A Minibinder for a DUF6883 Domain-Containing Protein

The surface covered by the binder was made largely of loops and neighbouring strands, with aromatic and aliphatic side chains lying among a few charged ones. It belonged to a DUF6883 domain-containing protein from Coriobacteriia.

Target sequence: MGGRGRYSISAWMPRFRLATVPRAKIRDYLLSPKNPGGKAAFFKTLGYTTKNVDRFKKDLLDGLKHNKAFVYAENKRGDVSMSVIMELGITKRAEVVTAWVIEAGEKNPHLVTAYPRKAKGKR

Starting minibinder, 88 residues: LPNKKLNPKDQEELADEGMALIKRLLRQGTSPEEIGKEVVEFLERQIGFKFSPKKARLFAKLLYLAIDGGDSDETIRSYVQLIIKAAQ

Predicted complex (target, then binder):
């Protein structure tokens, strides 16, 4: 392979039962309205706010059990990134791209970010 | 025709052979890291394809992580299938 390529795959996240979603990253990044990298307004339309972080974490981890990764990439450091599309939502459901990494020197995946897939019925 | 790769049935058959190799190596006490390397090399030989050294190492690492993590046969097989497909 030519180094930092992206590859289409159809494979389960390795070690997905050991994957982690740091509670602070959800609360302070994905669901925080103040973080420009987060998608707080979008996740709020699905029913996720800082008041139900544990539910959001559970739904993300459950998504790894039901959805194969569709793309992966490797960077110069040897970190392996994989993306998993999953349907999420409490009040409304939508397809969400979730990005995970297995850092070089580590074994277990952890959540990096999540954002809406451009699905029918979304802006 | 001479460059035609494996059809889907032959890919599934090769994936079964890859899984059988993994199980044999586990019974022999081979480490998951070594299993990952051996399986990639086995698949390369069966297909007549050679990945770049970096890509071969990455595929071996993915297998290693799944096996070492105690992932299900379905999950491990999905990486065997990924490697076969990447060689097509």
């Amino acid at each position: 392979m030519g180094g930092r390529g992206r590859y289409s795959i159809s494979a389960w996240m390795p070690r997905f039962r050991l994957a982690t979603v740091p509670r602070a990253k959800i609360r302070d990044y994905l669901l925080s309205p103040k973080n420009p990298g987060g998608k707080a307004a979008f996740f709020k339309t699905l029913g996720y706010t800082t008041k139900n972080v544990d539910r959001f974490k559970k739904d993300l981890l459950d998504g790894l059990k039901h959805n194969k990764a569709f793309v992966y990439a490797e960077n110069k450091r040897g970190d392996v990134s994989m993306s998993v599309i999953m349907e999420l939502g409490i009040t409304k459901r939508a397809e969400v791209v979730t990005a995970w990494v297995i850092e070089a020197g580590e074994k277990n995946p952890h959540l990096v970010t999540a954002y809406p897939r451009k699905a029918k019925g979304k802006r | 025709l001479p460059n035609k790769k494996l059809n889907p049935k032959d890919q599934e058959e090769l994936a079964d052979e890859g899984m059988a190799l993994i199980k044999r190596l586990l019974r022999q006490g081979t480490s998951p890291e070594e299993i990952g390397k051996e399986v990639v090399e086995f698949l390369e030989r069966q297909i007549g394809f050679k990945f770049s050294p970096k890509k071969a190492r990455l595929f071996a690492k993915l297998l290693y992580l799944a096996i070492d993590g105690g992932d299900s046969d379905e999950t491990i097989r999905s990486y065997v299938q990924l490697i076969i497909k990447a060689a097509q």

The binder's third helix lay against target Y72, V80 and I102, and its D68 formed salt bridges with target R15 and K107. The fourth helix followed the target loop from I9 to P14. All structures and binding outcomes described here were predicted by computation, and none came from an assay.

Mutant 1. The substitution was L to I at position 62, where the third-helix leucine rested against target Y72. Our model suggested that it hindered recognition, and the starting design remained the running best. No reliable binding arrangement emerged. Isoleucine branches next to the backbone, which may have suited the helix or the aromatic contact less well.

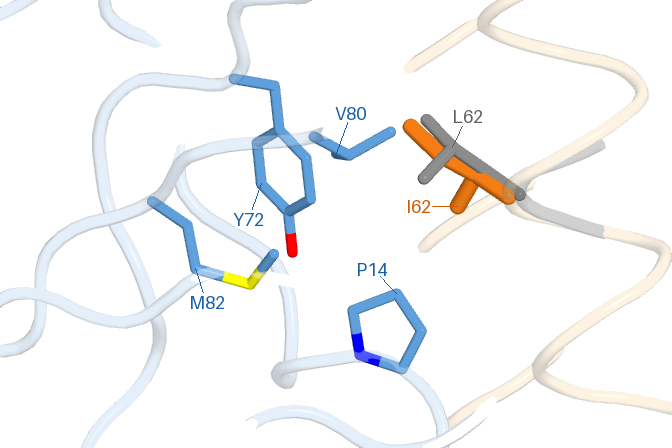
L to I at position 62, with the old side chain gray, the new one orange, and target P14, Y72, V80 and M82 blue. Dashes in these pictures mark polar contacts in a single prediction; some don't hold up in repeat predictions, and the text doesn't count them.

Mutant 2. L to R at position 58 was paired with L to M at position 82. Both leucines touched target Y72, the first also meeting V80 and the second I9. Predicted engagement faded, and the pair was dropped. The binder could not be placed with confidence. A charge on this nonpolar patch was a plausible cause, although neither substitution was tested alone.

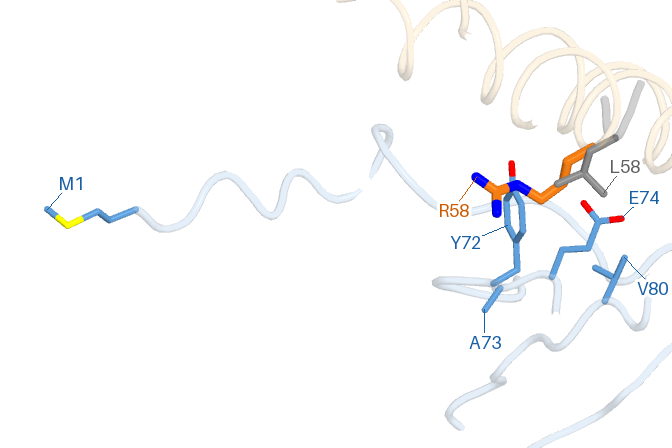
L to R at position 58, with target Y72, A73, E74 and V80.

Mutant 3. G to S at position 69 added a side chain near the end of the third helix, where glycine grazed target R15. Against the running best, it lost on predicted binding and was discarded. The complex became uncertain, perhaps because the backbone needed a conformation that glycine adopts more easily.

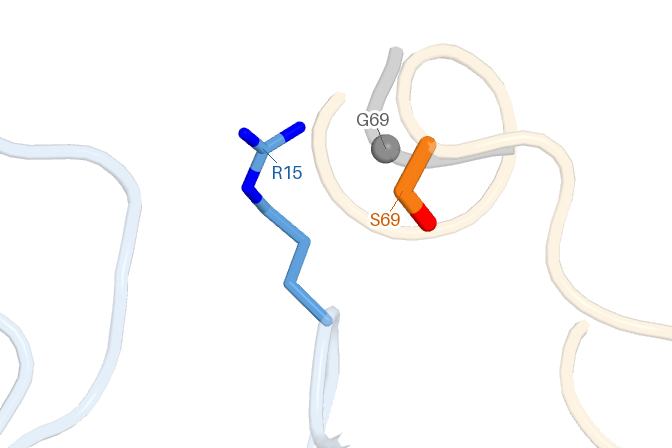
G to S at position 69, with target R15.

Mutant 4. L to V at position 65 accompanied Y to W at position 79. The third-helix leucine touched target R15, I102 and K107, and the fourth-helix tyrosine target A11, W12 and P14. Our model suggested little effect on recognition, and neither was kept. Valine met target P14 and K107. Tryptophan preserved a hydrogen bond to the target W12 backbone and reached V71 and M82, but the rearranged packing brought no net advantage.

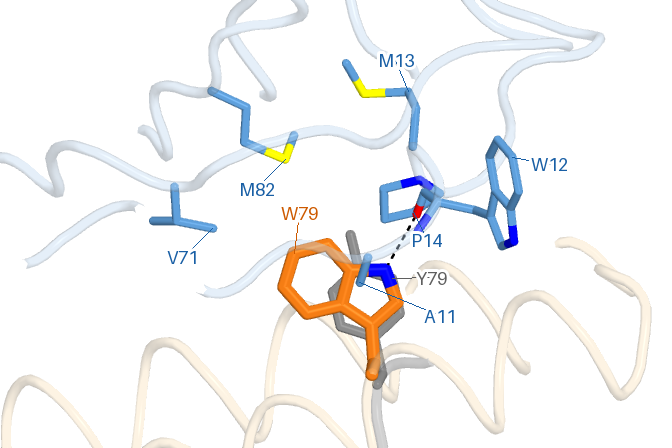
Y to W at position 79, with target A11, W12, P14, V71 and M82.

Mutant 5. P to A at position 32, off the interface in the second helix, came with T to V at position 75, which touched target W12 from the fourth. Predicted engagement intensified, making this the running best. Valine contacted target F16 as well as W12, while alanine stayed clear. Exchanging a hydroxyl for a methyl probably suited those rings, although removing proline could also have steadied the second helix.

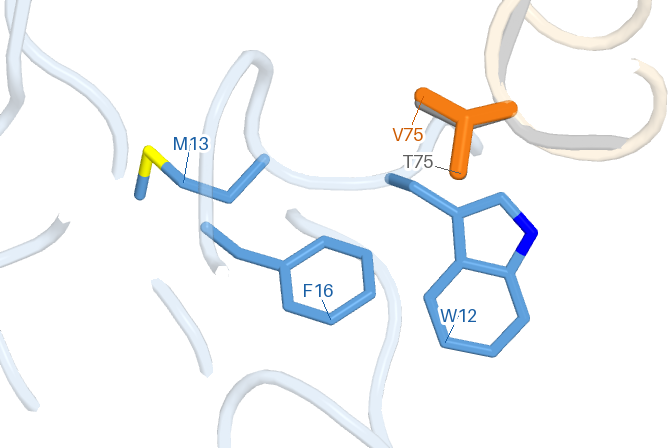
T to V at position 75, with target W12, M13 and F16.

Mutant 6. The substitutions were L to E at position 65, beside target R15, I102 and K107, and S to D at position 78, where serine touched target A11 and hydrogen-bonded to the W12 backbone. Against the running best, the pair lost heavily on predicted binding and was rejected. No dependable complex appeared. Either carboxylate may have been costly to bury, despite the basic residues near position 65.

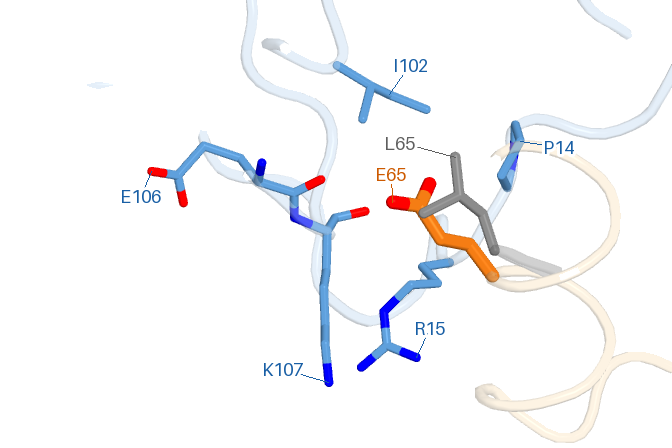
L to E at position 65, with target P14, R15, I102 and K107.

Mutant 7. E to R at position 38, outside the interface in the second helix, joined L to Y at position 65, which contacted target R15, I102 and K107. Our model suggested enhanced recognition, and both were carried forward. Tyrosine lay against target P14, V80 and I102, while binder R57 and K61 gained salt bridges to target E74. The ring plausibly filled this nonpolar patch better, though the new arginine could have helped indirectly.

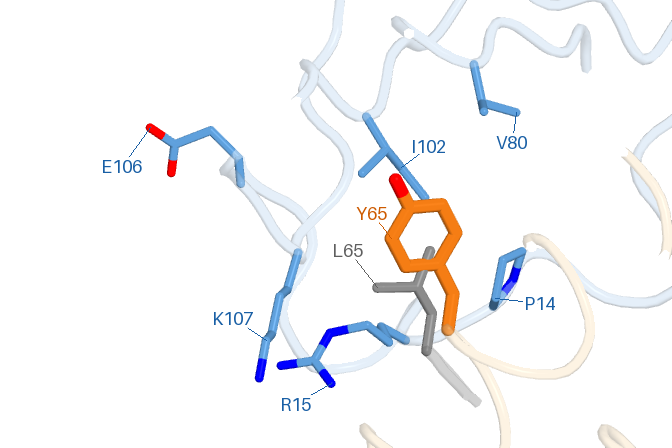
L to Y at position 65, with target P14, V80, I102 and K107.

Mutant 8. Y to E at position 64 replaced a third-helix ring that only brushed target K107. Predicted engagement faded sharply, so tyrosine stayed. Glutamate made similarly slight contact, but binder K61 lost its packing against target V80, and binder E74 and S78 lost hydrogen bonds to target W12. The tyrosine may have helped position both interface helices.

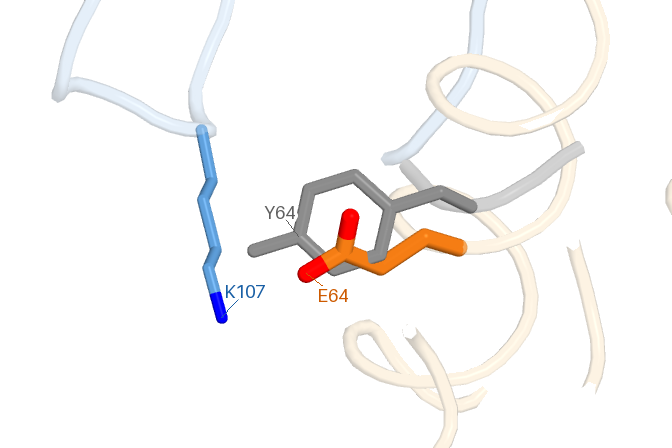
Y to E at position 64, with target K107.

Mutant 9. D to N at position 71 altered a loop residue hydrogen-bonded to the target R15 backbone, and V to I at position 75 enlarged a side chain touching target W12. Against the running best, the mutant lost badly on predicted binding and was set aside. Its placement was unreliable. Lost charge near the arginine or crowding at the tryptophan could have been responsible.

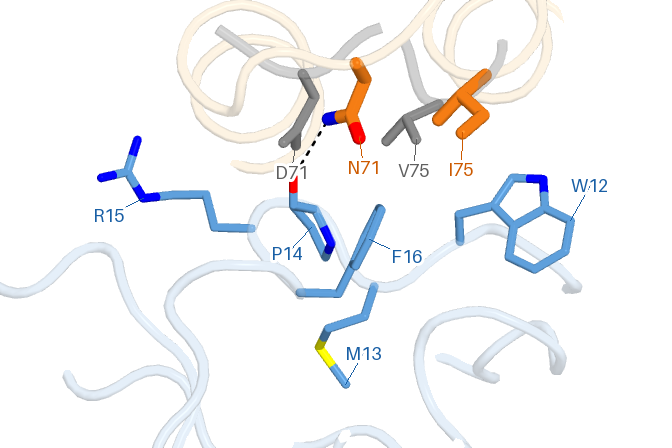
D to N at position 71 and V to I at position 75, with target W12, R15 and F16.

Mutant 10. K to I at position 54, in marginal contact with target E74, was combined with Y to R at position 65, which covered target P14, V80 and I102. Our model suggested severely hindered recognition, and the running best stood. No convincing complex was found. As with glutamate earlier, charge at position 65 seemed ill suited to the patch, but both results involved a second substitution.

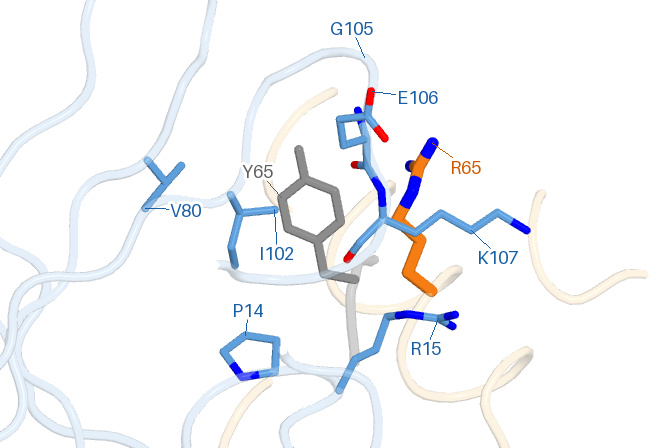
Y to R at position 65, with target P14, R15, V80, I102 and K107.

Mutant 11. L to V at position 62 shortened a side chain touching target Y72, while D to M at position 71 replaced the partner of the target R15 backbone. Predicted engagement fell steeply, and neither was retained. The binding geometry was unresolved. Early branching at position 62 and loss of the loop carboxylate, both encountered before, were possible causes.

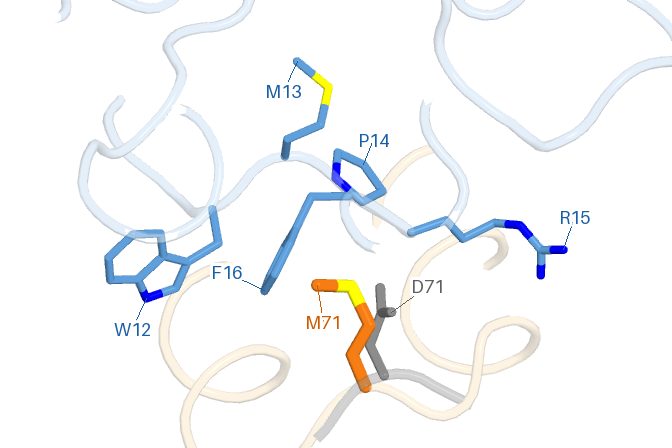
D to M at position 71, with target W12, P14, R15 and F16.

Mutant 12. Y to H at position 79 changed the ring that contacted target A11, W12, P14 and Y72. Against the running best, it won decisively on predicted binding and was adopted. Histidine kept the hydrogen bond to the target W12 backbone and still lay against the other three residues, while binder R57 lost its salt bridge. The smaller ring may have fitted the loop more comfortably, but the contacts did not explain so large a gain.

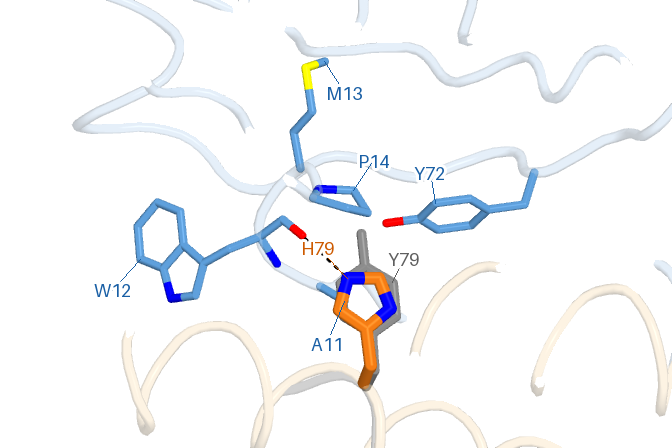
Y to H at position 79, with target A11, W12, P14 and Y72.

Mutant 13. I to V at position 83 trimmed a fourth-helix residue with no persistent target contact. Our model suggested essentially unchanged recognition, and isoleucine was kept. Valine also stayed off the target. Binder L58, L62 and H79 lost contact with target Y72, perhaps offset by L58 reaching target V71.

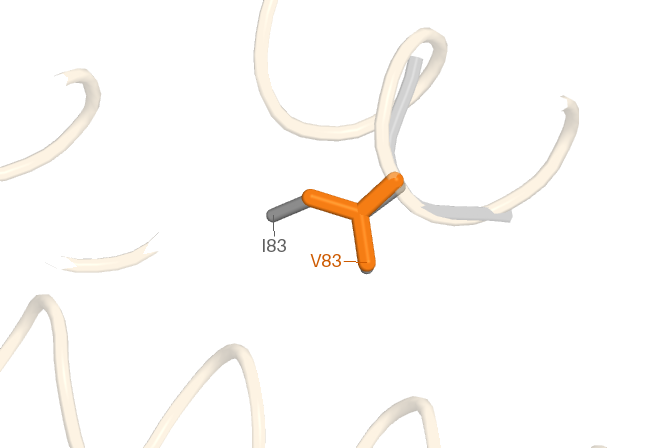
I to V at position 83, with no target residue close enough to draw.

Mutant 14. K to E at position 61 came with Y to I at position 65. The lysine formed a salt bridge with target E74 and a hydrogen bond to the G78 backbone, and the tyrosine touched target I102. Predicted engagement weakened greatly, and the pair was discarded. Isoleucine met target P14, R15 and I102, but glutamate held no lasting contact, and binder E74 released target W12. Repulsion between binder E61 and target E74 probably contributed.

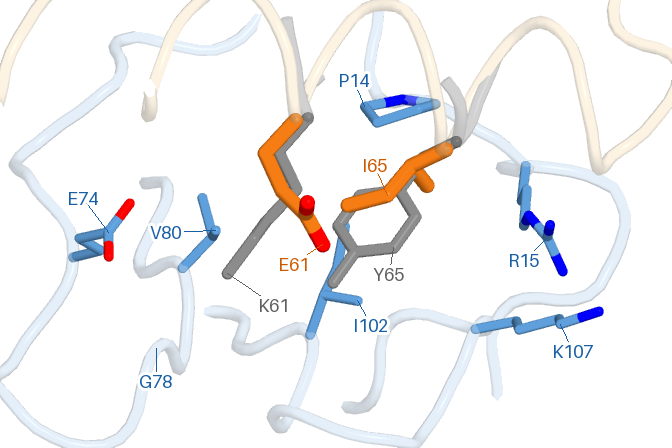
K to E at position 61 and Y to I at position 65, with target P14, E74, G78 and I102.

Mutant 15. E to D at position 74 shortened a fourth-helix side chain that leaned on target W12 and hydrogen-bonded to it. Against the running best, it roughly tied on predicted binding and was not adopted. Aspartate scarcely reached the tryptophan, suggesting that this contact contributed little by itself.

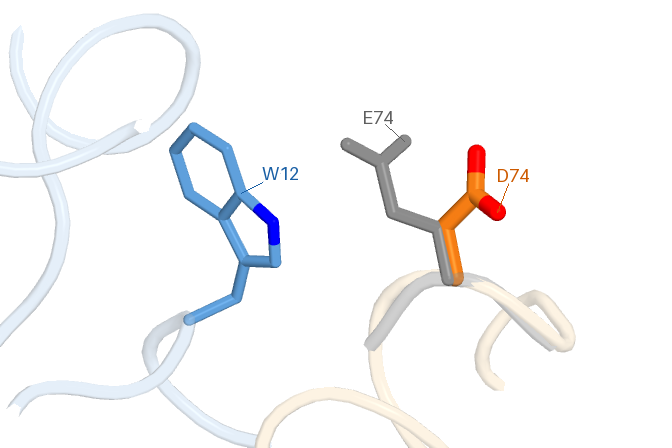
E to D at binder position 74, with target W12.

Mutant 16. K to R at position 54 exchanged a third-helix residue that skimmed target E74. Our model suggested no appreciable effect on recognition, so lysine remained. Arginine's contact was equally faint, as might be expected when a peripheral residue keeps its charge.

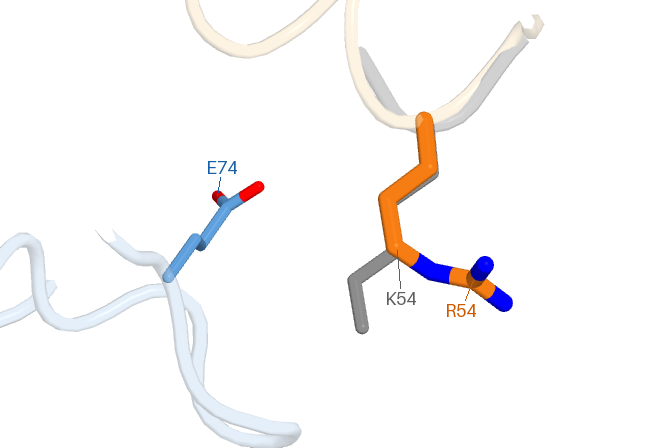
K to R at position 54, with target E74.

Mutant 17. T to V at position 30 removed a hydroxyl from a binder loop outside the interface. Predicted engagement intensified, and the mutant became the running best. Valine did not engage the target, although binder L58 gained contact with target A73. An effect on the binder's own fold was possible, but the contacts offered no direct explanation.

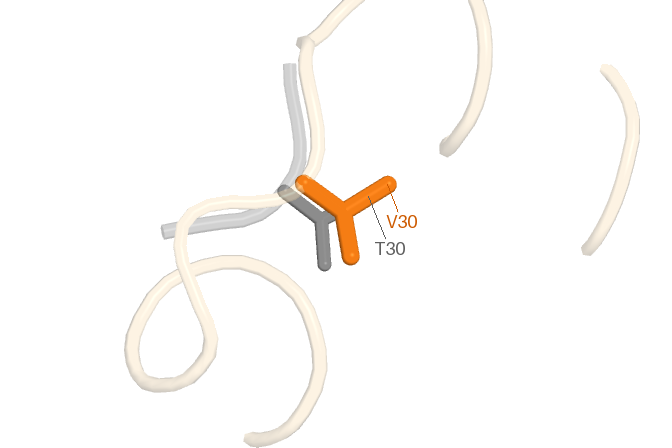
T to V at position 30, with no target residue near enough to show.

Mutant 18. R to Q at position 57, which grazed target E74, accompanied L to F at position 58, which rested on target Y72, A73 and V80. Against the running best, the pair lost on predicted binding and was dropped. Glutamine left the target, phenylalanine met target V71, E74 and V80, and binder K61 and L82 lost some packing. The bulkier ring may have displaced its neighbours.

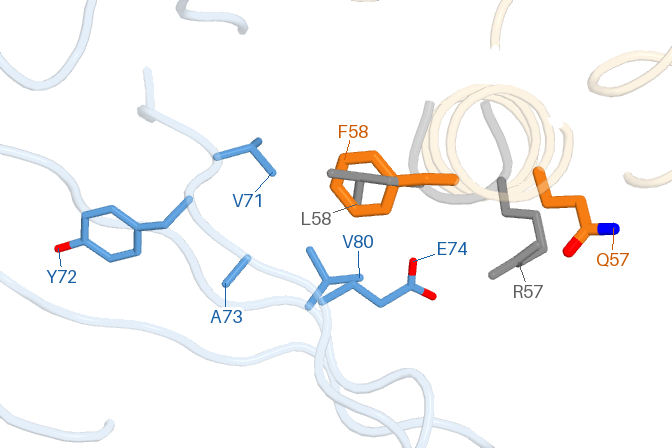
R to Q at position 57 and L to F at position 58, with target V71, Y72, E74 and V80.

The best design overall was mutant 17, which had a confidently modelled interface and far better predicted binding than the start. It carried V30, A32, R38, Y65, V75 and H79.

Final sequence: LPNKKLNPKDQEELADEGMALIKRLLRQGVSAEEIGKRVVEFLERQIGFKFSPKKARLFAKLLYYAIDGGDSDEVIRSHVQLIIKAAQ

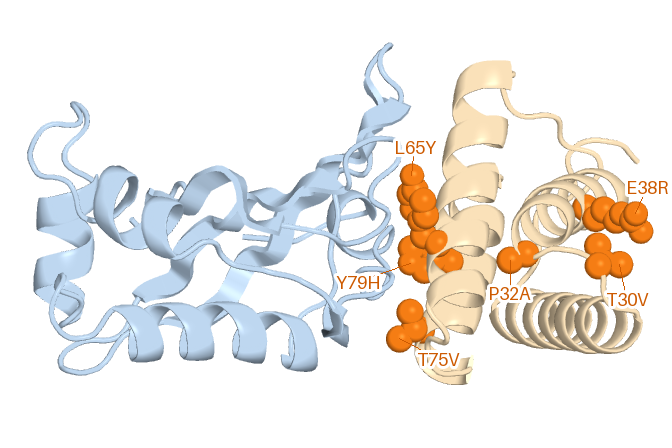
The final complex, with the target pale blue, the binder pale orange, and side chains that differ from the start as orange spheres.

On the binder's third helix, the predictions favored leucines at positions 58 and 62 against target Y72, and an uncharged side chain at 65, tyrosine in the best design, against target P14 and I102. Complementary charges bordered this packing, with binder K61 facing target E74 and the unvaried binder D68 facing target R15 and K107. Binder Y64, G69 and probably D71 were best preserved.

On the fourth helix, the predictions most clearly favored histidine at position 79, hydrogen-bonded like binder S78 to the target W12 backbone. The preferred design also set valine at 75 against target W12 and F16, and leucine at 82 against target I9 and Y72, with a further benefit from valine at the remote position 30. The predictions argued against early branching at 62 and glutamate at 64. Less certainly, because the substitutions came in pairs, they disfavored charge at 58, 65 or 78, reversed charge at 61, and extra bulk at 58 or 75.